# Side-chain swaps in a nanobody against an HTH LytTR-type domain

Target, a bacterial HTH LytTR-type domain-containing protein: MNIFEYTFRMLEVHTKEGVYYQQAKISECLEKMRPYGFAMPHKSFVVNLDQVRGIKGYEITMMDGSVLPLSQKKGKAFREELNLFLAGRL

Starting nanobody, numbered sequentially rather than by an antibody scheme: QVQLQESGGGLVQAGGSLRLSCAASGNISGITIMGWYRQAPGKEREFVASITRDGITNYADSVKGRFTISRDNAKNTVYLQMNSLKPEDTAVYYCAVARRYSYSNFGYEDYWGQGTQVTVSS

Predicted structure:
């Protein structure tokens, strides 16, 4: 499971093994990772769509139970990307 | 709650140096990233530098090669060594820290200092 979090111009890579850092912009992260099924639900997060359990209001629940924010501005696009991803798996 | 105490600002001539310090106290467990921002009158607050607990740094392009960020994890203190100062570095400098609530949660609680004035005369 991979989640990228961005704060104070530091990109955090969240894995099951721990948190690692990269000196990269989140927009560059999204560009590189989008072909691998990643999307941006919030300006501070890029998430693996394969690991999304669901969306409730403005919150995304990940398969491991983690809860991440879904911004109003990005919500429609993210939901559409998730739906296309899920449809492709069937 | 986290309290931030900034020091080291002041008036300096162009080409000079200043060292800013910011000590964090209170509920300091979970502070992961510390940094500095600045805001000049009539401009947006802008990023200056940040540093992780493990010493990974990032700098704004405008300060690279002139400013150095460092931290002392035992003292929960972050420093900004500012060399070759220019009049355009004149701003209020804000200490900032990101504190993580728990291992299983994502997101940070951000804390900001009240700011310290740096004035670089030509």

All structures and binding changes here are computational predictions, not measurements.

## CDR3 and its neighbouring loops

Round 1 makes A98I+F106H in the nanobody's CDR3. A98 rests against target F8, while F106 lies among target I3, H14, F45, S66 and L68. The variant scores far below the starting design. It has no reliable placement; crowding at 98 or a more polar ring at 106 could be responsible.

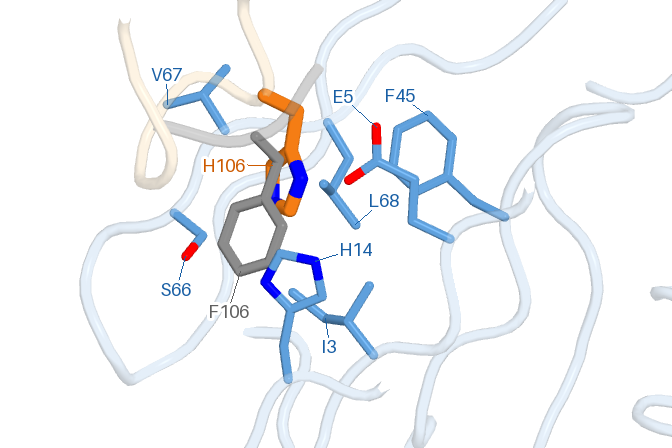
F106H near target I3, H14, F45 and L68, with the old side chain gray, the new one orange and target residues blue. Dashes in these pictures mark polar contacts in a single prediction; the text counts only contacts that most of the models share.

Round 2 tries I56M+V97A. In CDR2, I56 touches target M10 and Y21; in CDR3, V97 only grazes target F8. Predicted affinity is much lower. The complex is too uncertain to show whether flexible methionine or smaller alanine is the difficulty.

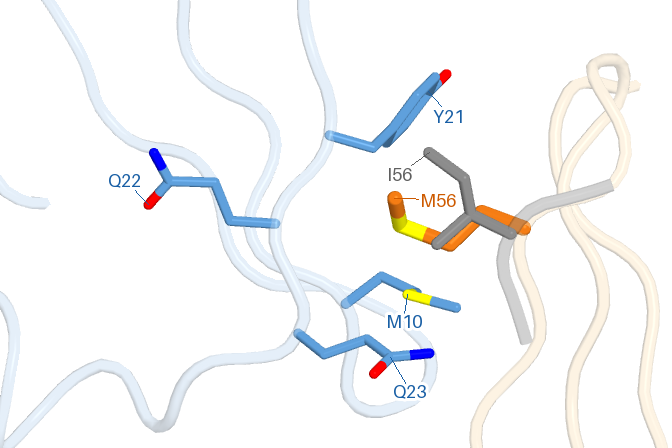
I56M beside target M10, Y21 and Q23.

In round 3, R100Q+F106P replaces an arginine that forms salt bridges with target E5 and E12, along with the ring beside target F45 and L68. The modelled interface deteriorates sharply. No dependable pose emerges, plausibly because both a complementary charge and a broad nonpolar surface are gone.

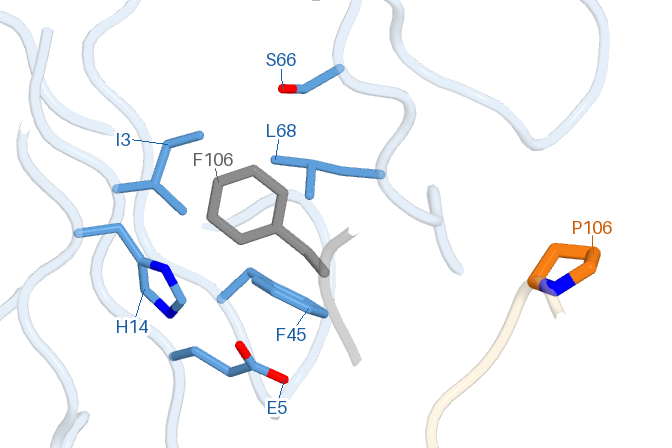
F106P, overlaid on the earlier pose, near target I3, H14, F45 and L68.

Round 4 combines T32L+F106L, changing the same ring and a CDR1 threonine that brushes target E12 and Y21. This pair scores far below the running best, still the starting design. Its placement is unresolved. Leucine is hydrophobic but may be a poor substitute for a flat ring, although T32L could also be responsible.

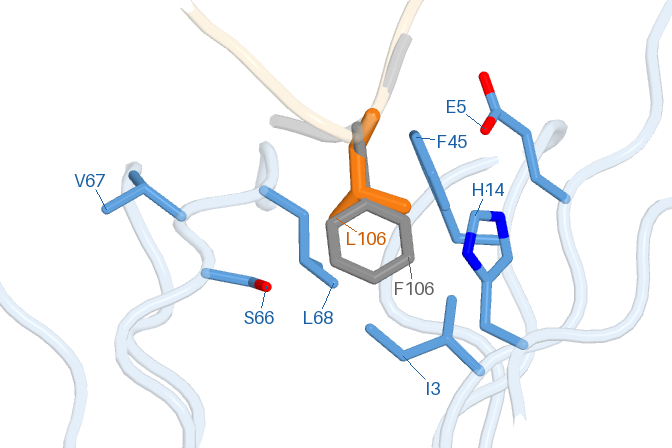
F106L among target I3, H14, F45 and L68.

Round 5 brings A96G+F106Y to CDR3, where A96 touches target F8 and F106 occupies the patch around target F45. Predicted affinity is higher, and both swaps enter the running best. Y106 keeps the old ring's partners. G96 largely withdraws from target F8 while framework W112 gains contact with it, so the benefit may come from repacking there or from the tyrosine.

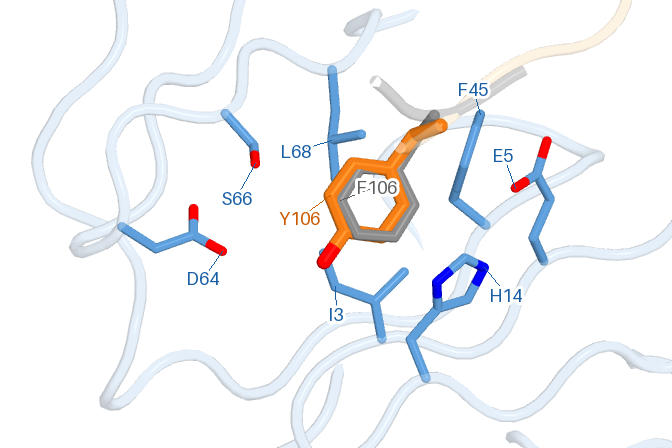
F106Y with target I3, H14, F45, D64, S66 and L68.

Round 6 is N58T+Y106P. N58 in CDR2 hydrogen-bonds to the backbone of target R9 and touches target Q23; Y106 covers the patch around target F45. The modelled interface deteriorates severely. With no trustworthy pose, one can only infer that shorter threonine misses the bond or that proline cannot replace the ring.

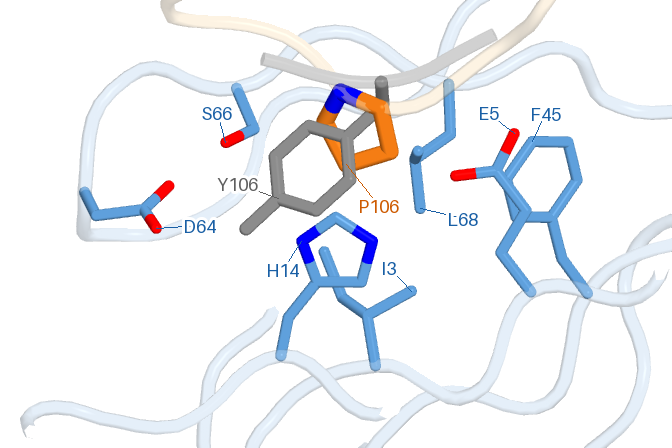
Y106P near target I3, H14, F45 and L68.

## CDR2 and the CDR3 contacts around target F8

Round 7 applies T52E+I56M to the CDR2 residues that lie against target M10 and Y21. The result scores far below the running best. No clear binding mode is found. Glutamate may be costly against this largely nonpolar surface, but I56M again clouds the attribution.

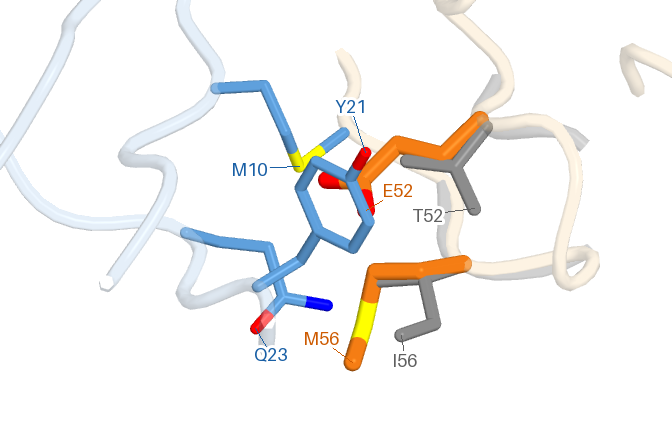
T52E+I56M, overlaid on the earlier pose, beside target M10 and Y21.

Round 8 pairs S50N+Y108F. S50 in CDR2 touches target F8 and hydrogen-bonds to its backbone. Y108 in CDR3 lies along target E5, T7 and E12, hydrogen-bonding to the last. Predicted affinity is far lower. The pose is uncertain, and either swap could disturb a hydrogen bond.

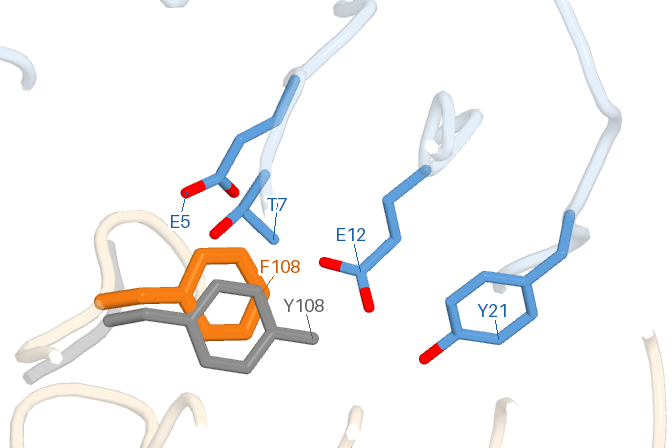
Y108F beside target E5, T7 and E12.

Round 9 introduces S102P+D110N in CDR3. S102 has no consistent target partner, and D110 now only skims target F8. The modelled interface improves, so both swaps are carried forward. N110 settles against target F8, while P102 still lacks a stable contact. A neutral amide may suit the aromatic neighbour better than a carboxylate, or proline may steady the loop.

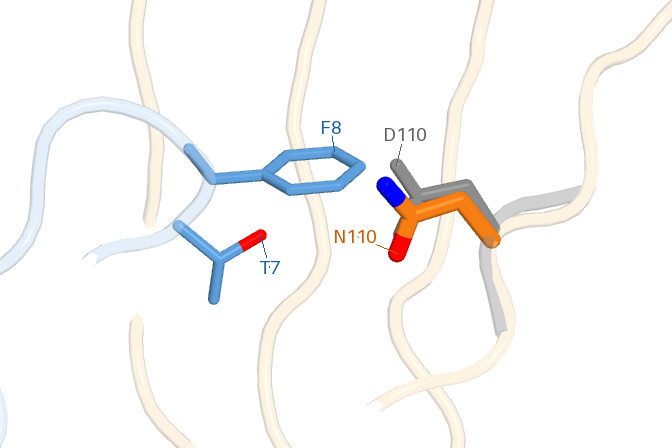
D110N next to target T7 and F8.

In round 10, I56V+Y108F trims the isoleucine on target M10 and Y21 and removes the hydroxyl bonded to target E12. Predicted affinity is essentially unchanged, and the running best stays. V56 keeps both partners, and F108 still lies along target E5, T7 and E12 without the hydrogen bond. That bond seems dispensable here, casting suspicion on S50N in round 8.

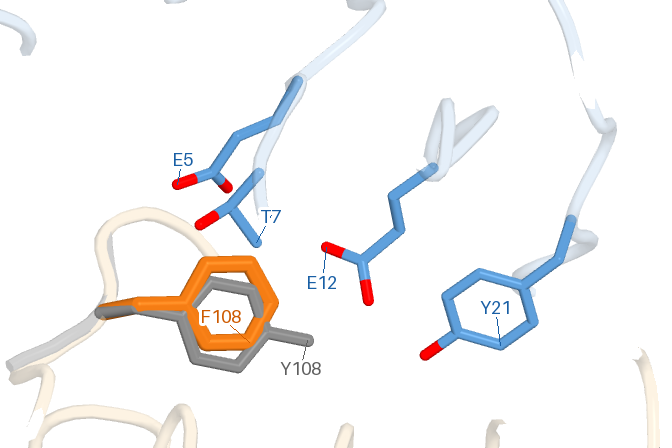
Y108F with target E5, T7, E12 and Y21.

Round 11 tests G107V+N110F in CDR3. The backbone of G107 hydrogen-bonds to target E5, and N110 touches target F8. The variant scores far below the running best. It cannot be placed with confidence. Valine may disfavor a backbone shape that glycine permits, or phenylalanine may crowd target F8.

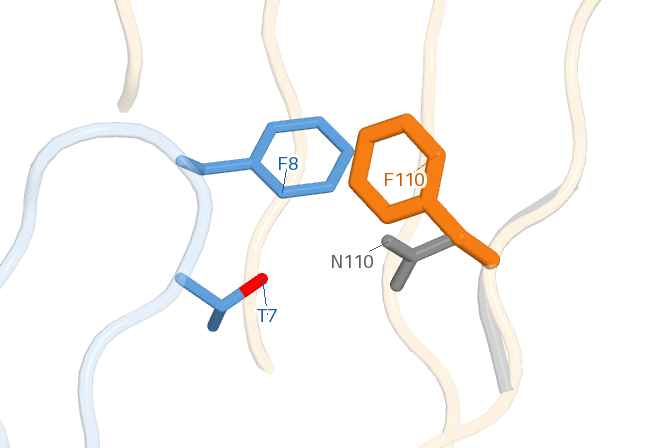
N110F, overlaid on the earlier pose, near target T7 and F8.

Round 12 makes G35F+Y108N. G35 in CDR1 sits at the edge of target F8, and Y108 spans target E5, T7 and E12. The modelled interface deteriorates greatly. No credible pose remains; a ring at 35 may not fit, and asparagine at 108 offers much less surface.

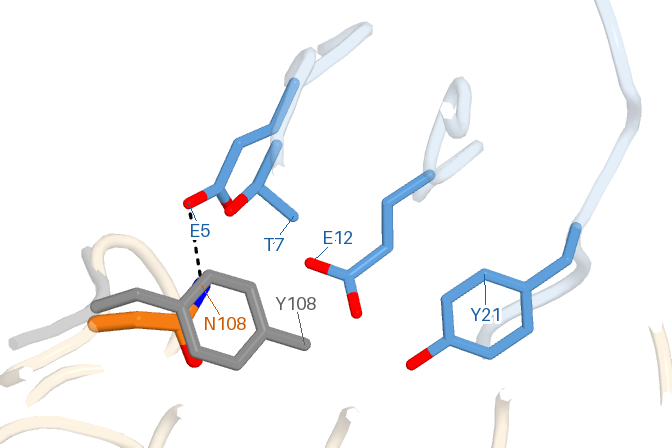
Y108N near target E5, T7 and E12.

Round 13 tries T57Y+G96K. T57 in CDR2 makes a backbone hydrogen bond to target Q23, and G96 scarcely reaches target F8. Predicted affinity is lower. K96 contacts target F8, but Y57 loses the backbone bond. The nanobody's N58 gains contact with target M10 and a hydrogen bond to target Q23, while its T52 and I56 leave target M10 and its S50 loses the bond to target F8. The larger side chains seem to shift CDR2 unfavorably.

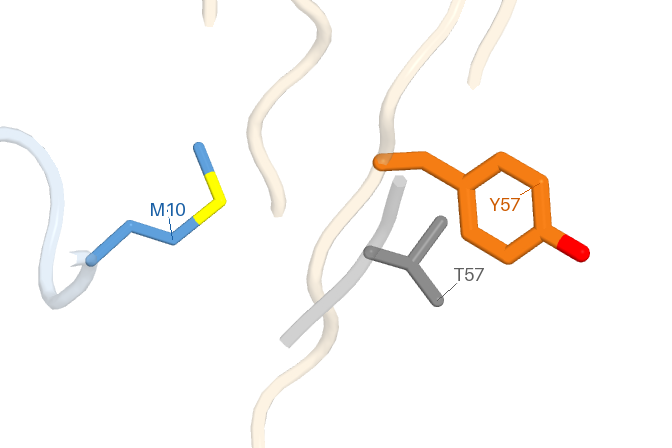
T57Y near target M10.

## The CDR2 strands and the CDR3 tip

Round 14 combines N58R+N105L. N58 bonds to the backbone of target R9, while N105 in CDR3 lightly touches target E5 and H14. This variant scores far below the running best. Its pose is unreliable, though a long, positive side chain beside target R9 is a plausible liability.

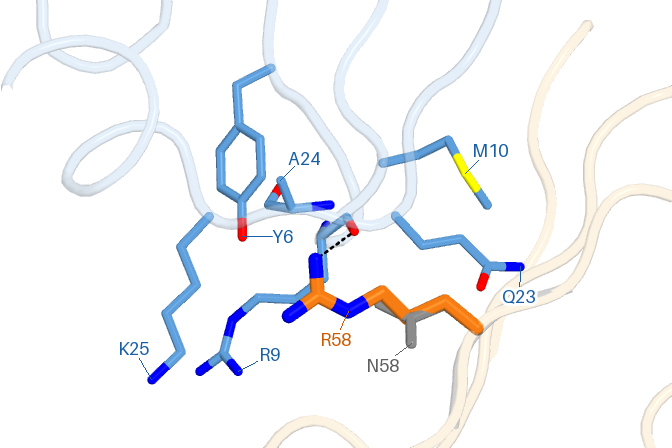
N58R near target R9, M10 and Q23.

Round 15 uses T52V+N105K, replacing the threonine on target M10 and Y21 and the asparagine near target E5 and H14. Predicted affinity is higher, and this becomes the running best. K105 forms a salt bridge with target D64. V52 keeps both partners, although the nanobody's I56 loses target Y21. The charge pair and valine's less polar surface may each contribute.

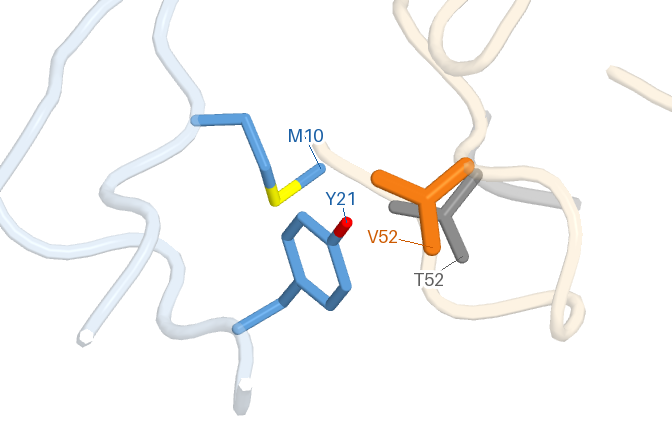
T52V against target M10 and Y21.

Round 16 is N58D+Y106F, altering the amide bonded to target R9's backbone and the tyrosine beside target F45. The modelled interface deteriorates sharply. Yet D58 forms a salt bridge with target R9, the nanobody's Y59 gains a backbone bond to that arginine, its I56 regains target Y21, and F106 keeps the ring's contacts. These contacts explain little, though aspartate's side chain cannot donate a hydrogen bond as asparagine's can.

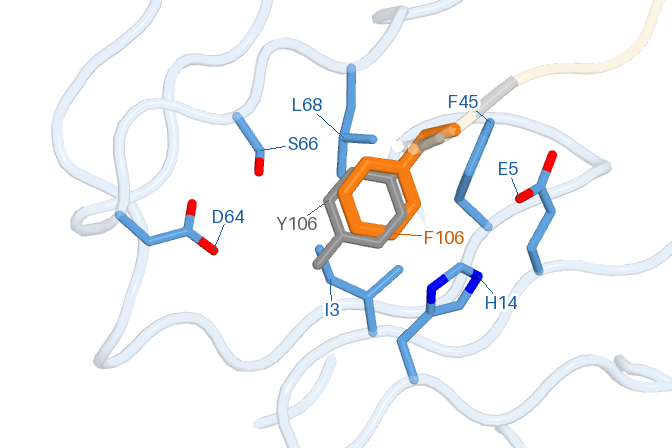
Y106F among target I3, H14, F45, D64, S66 and L68.

Round 17 restores two starting residues with G96A+N110D; G96 grazes target F8 and N110 rests against it. The variant scores below the running best. Both restored residues touch target F8, but the nanobody's W112 loses it, and its I33 trades target M10 for T7. At least one of G96 and N110 therefore appears useful.

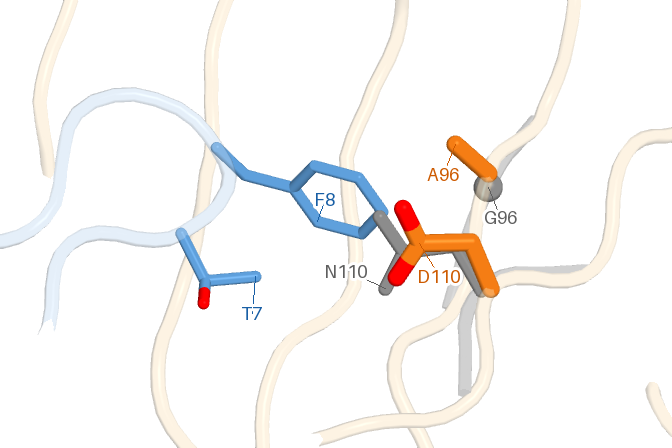
G96A+N110D beside target T7 and F8.

Round 18 applies Y106F+Y108S to the CDR3 rings beside target F45 and target E12, respectively. Predicted affinity is much lower. F106 loses target F45, and S108 only brushes target E5 and T7. The nanobody's I33 gains target T7 and Y21, but its Y37, F47 and A98 all leave target F8. Losing the ring at 108 may unsettle the wider interface, though Y106F could contribute.

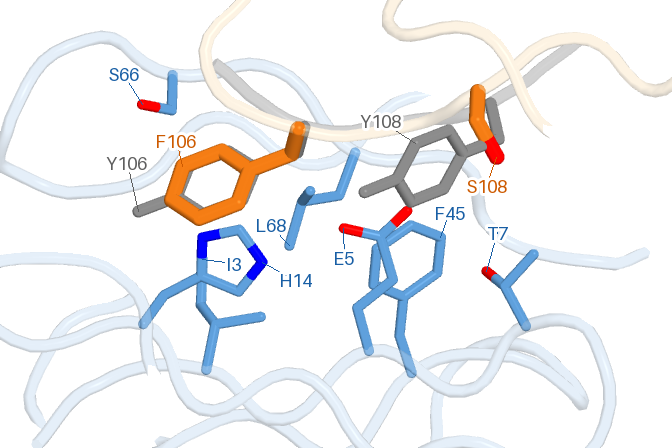
Y106F+Y108S near target I3, E5, T7, H14, F45 and L68.

## The whole interface

The best design overall comes from round 15 and carries T52V+A96G+S102P+N105K+F106Y+D110N. It scores far above the start, with moderate confidence in its predicted interface.

Final nanobody: QVQLQESGGGLVQAGGSLRLSCAASGNISGITIMGWYRQAPGKEREFVASIVRDGITNYADSVKGRFTISRDNAKNTVYLQMNSLKPEDTAVYYCGVARRYPYSKYGYENYWGQGTQVTVSS

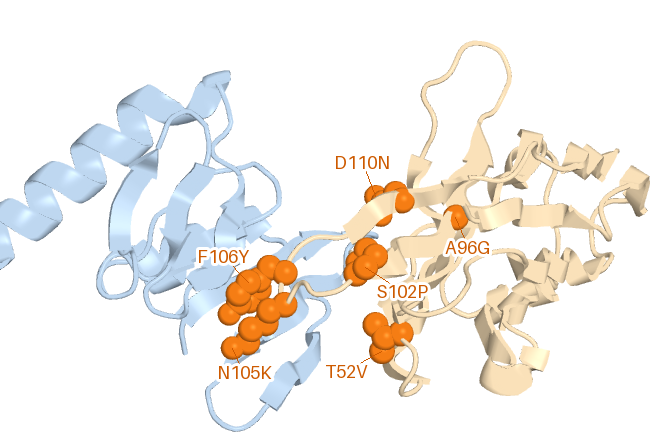
The final complex, with the target pale blue, the nanobody pale orange and changed side chains as orange spheres.

The predictions favor a close fit around target F8, supplied by the nanobody's I33, Y37, F47, S50, A98, N110 and W112. They also favor aromatic rings at binder position 106, over target I3, H14, F45, S66 and L68, and at 108, along target E5, T7 and E12. Tyrosine is the best-supported choice at 106, while phenylalanine also appears tolerated at 108.

Target M10 and Y21 appear to suit compact, branched, nonpolar side chains at binder positions 52 and 56. Acidic target residues pair with positive charges: binder R100 with E5 and E12, and binder K105 with D64. Hydrogen bonds link binder S50, T57, N58 and G107 to target F8, Q23, R9 and E5, respectively.

Because every swap came with a partner, the cautions are inferences. The predictions argue against adding bulk around target F8, removing either CDR3 ring, placing an acid at binder position 52, or replacing binder N58, even when the replacement makes a salt bridge.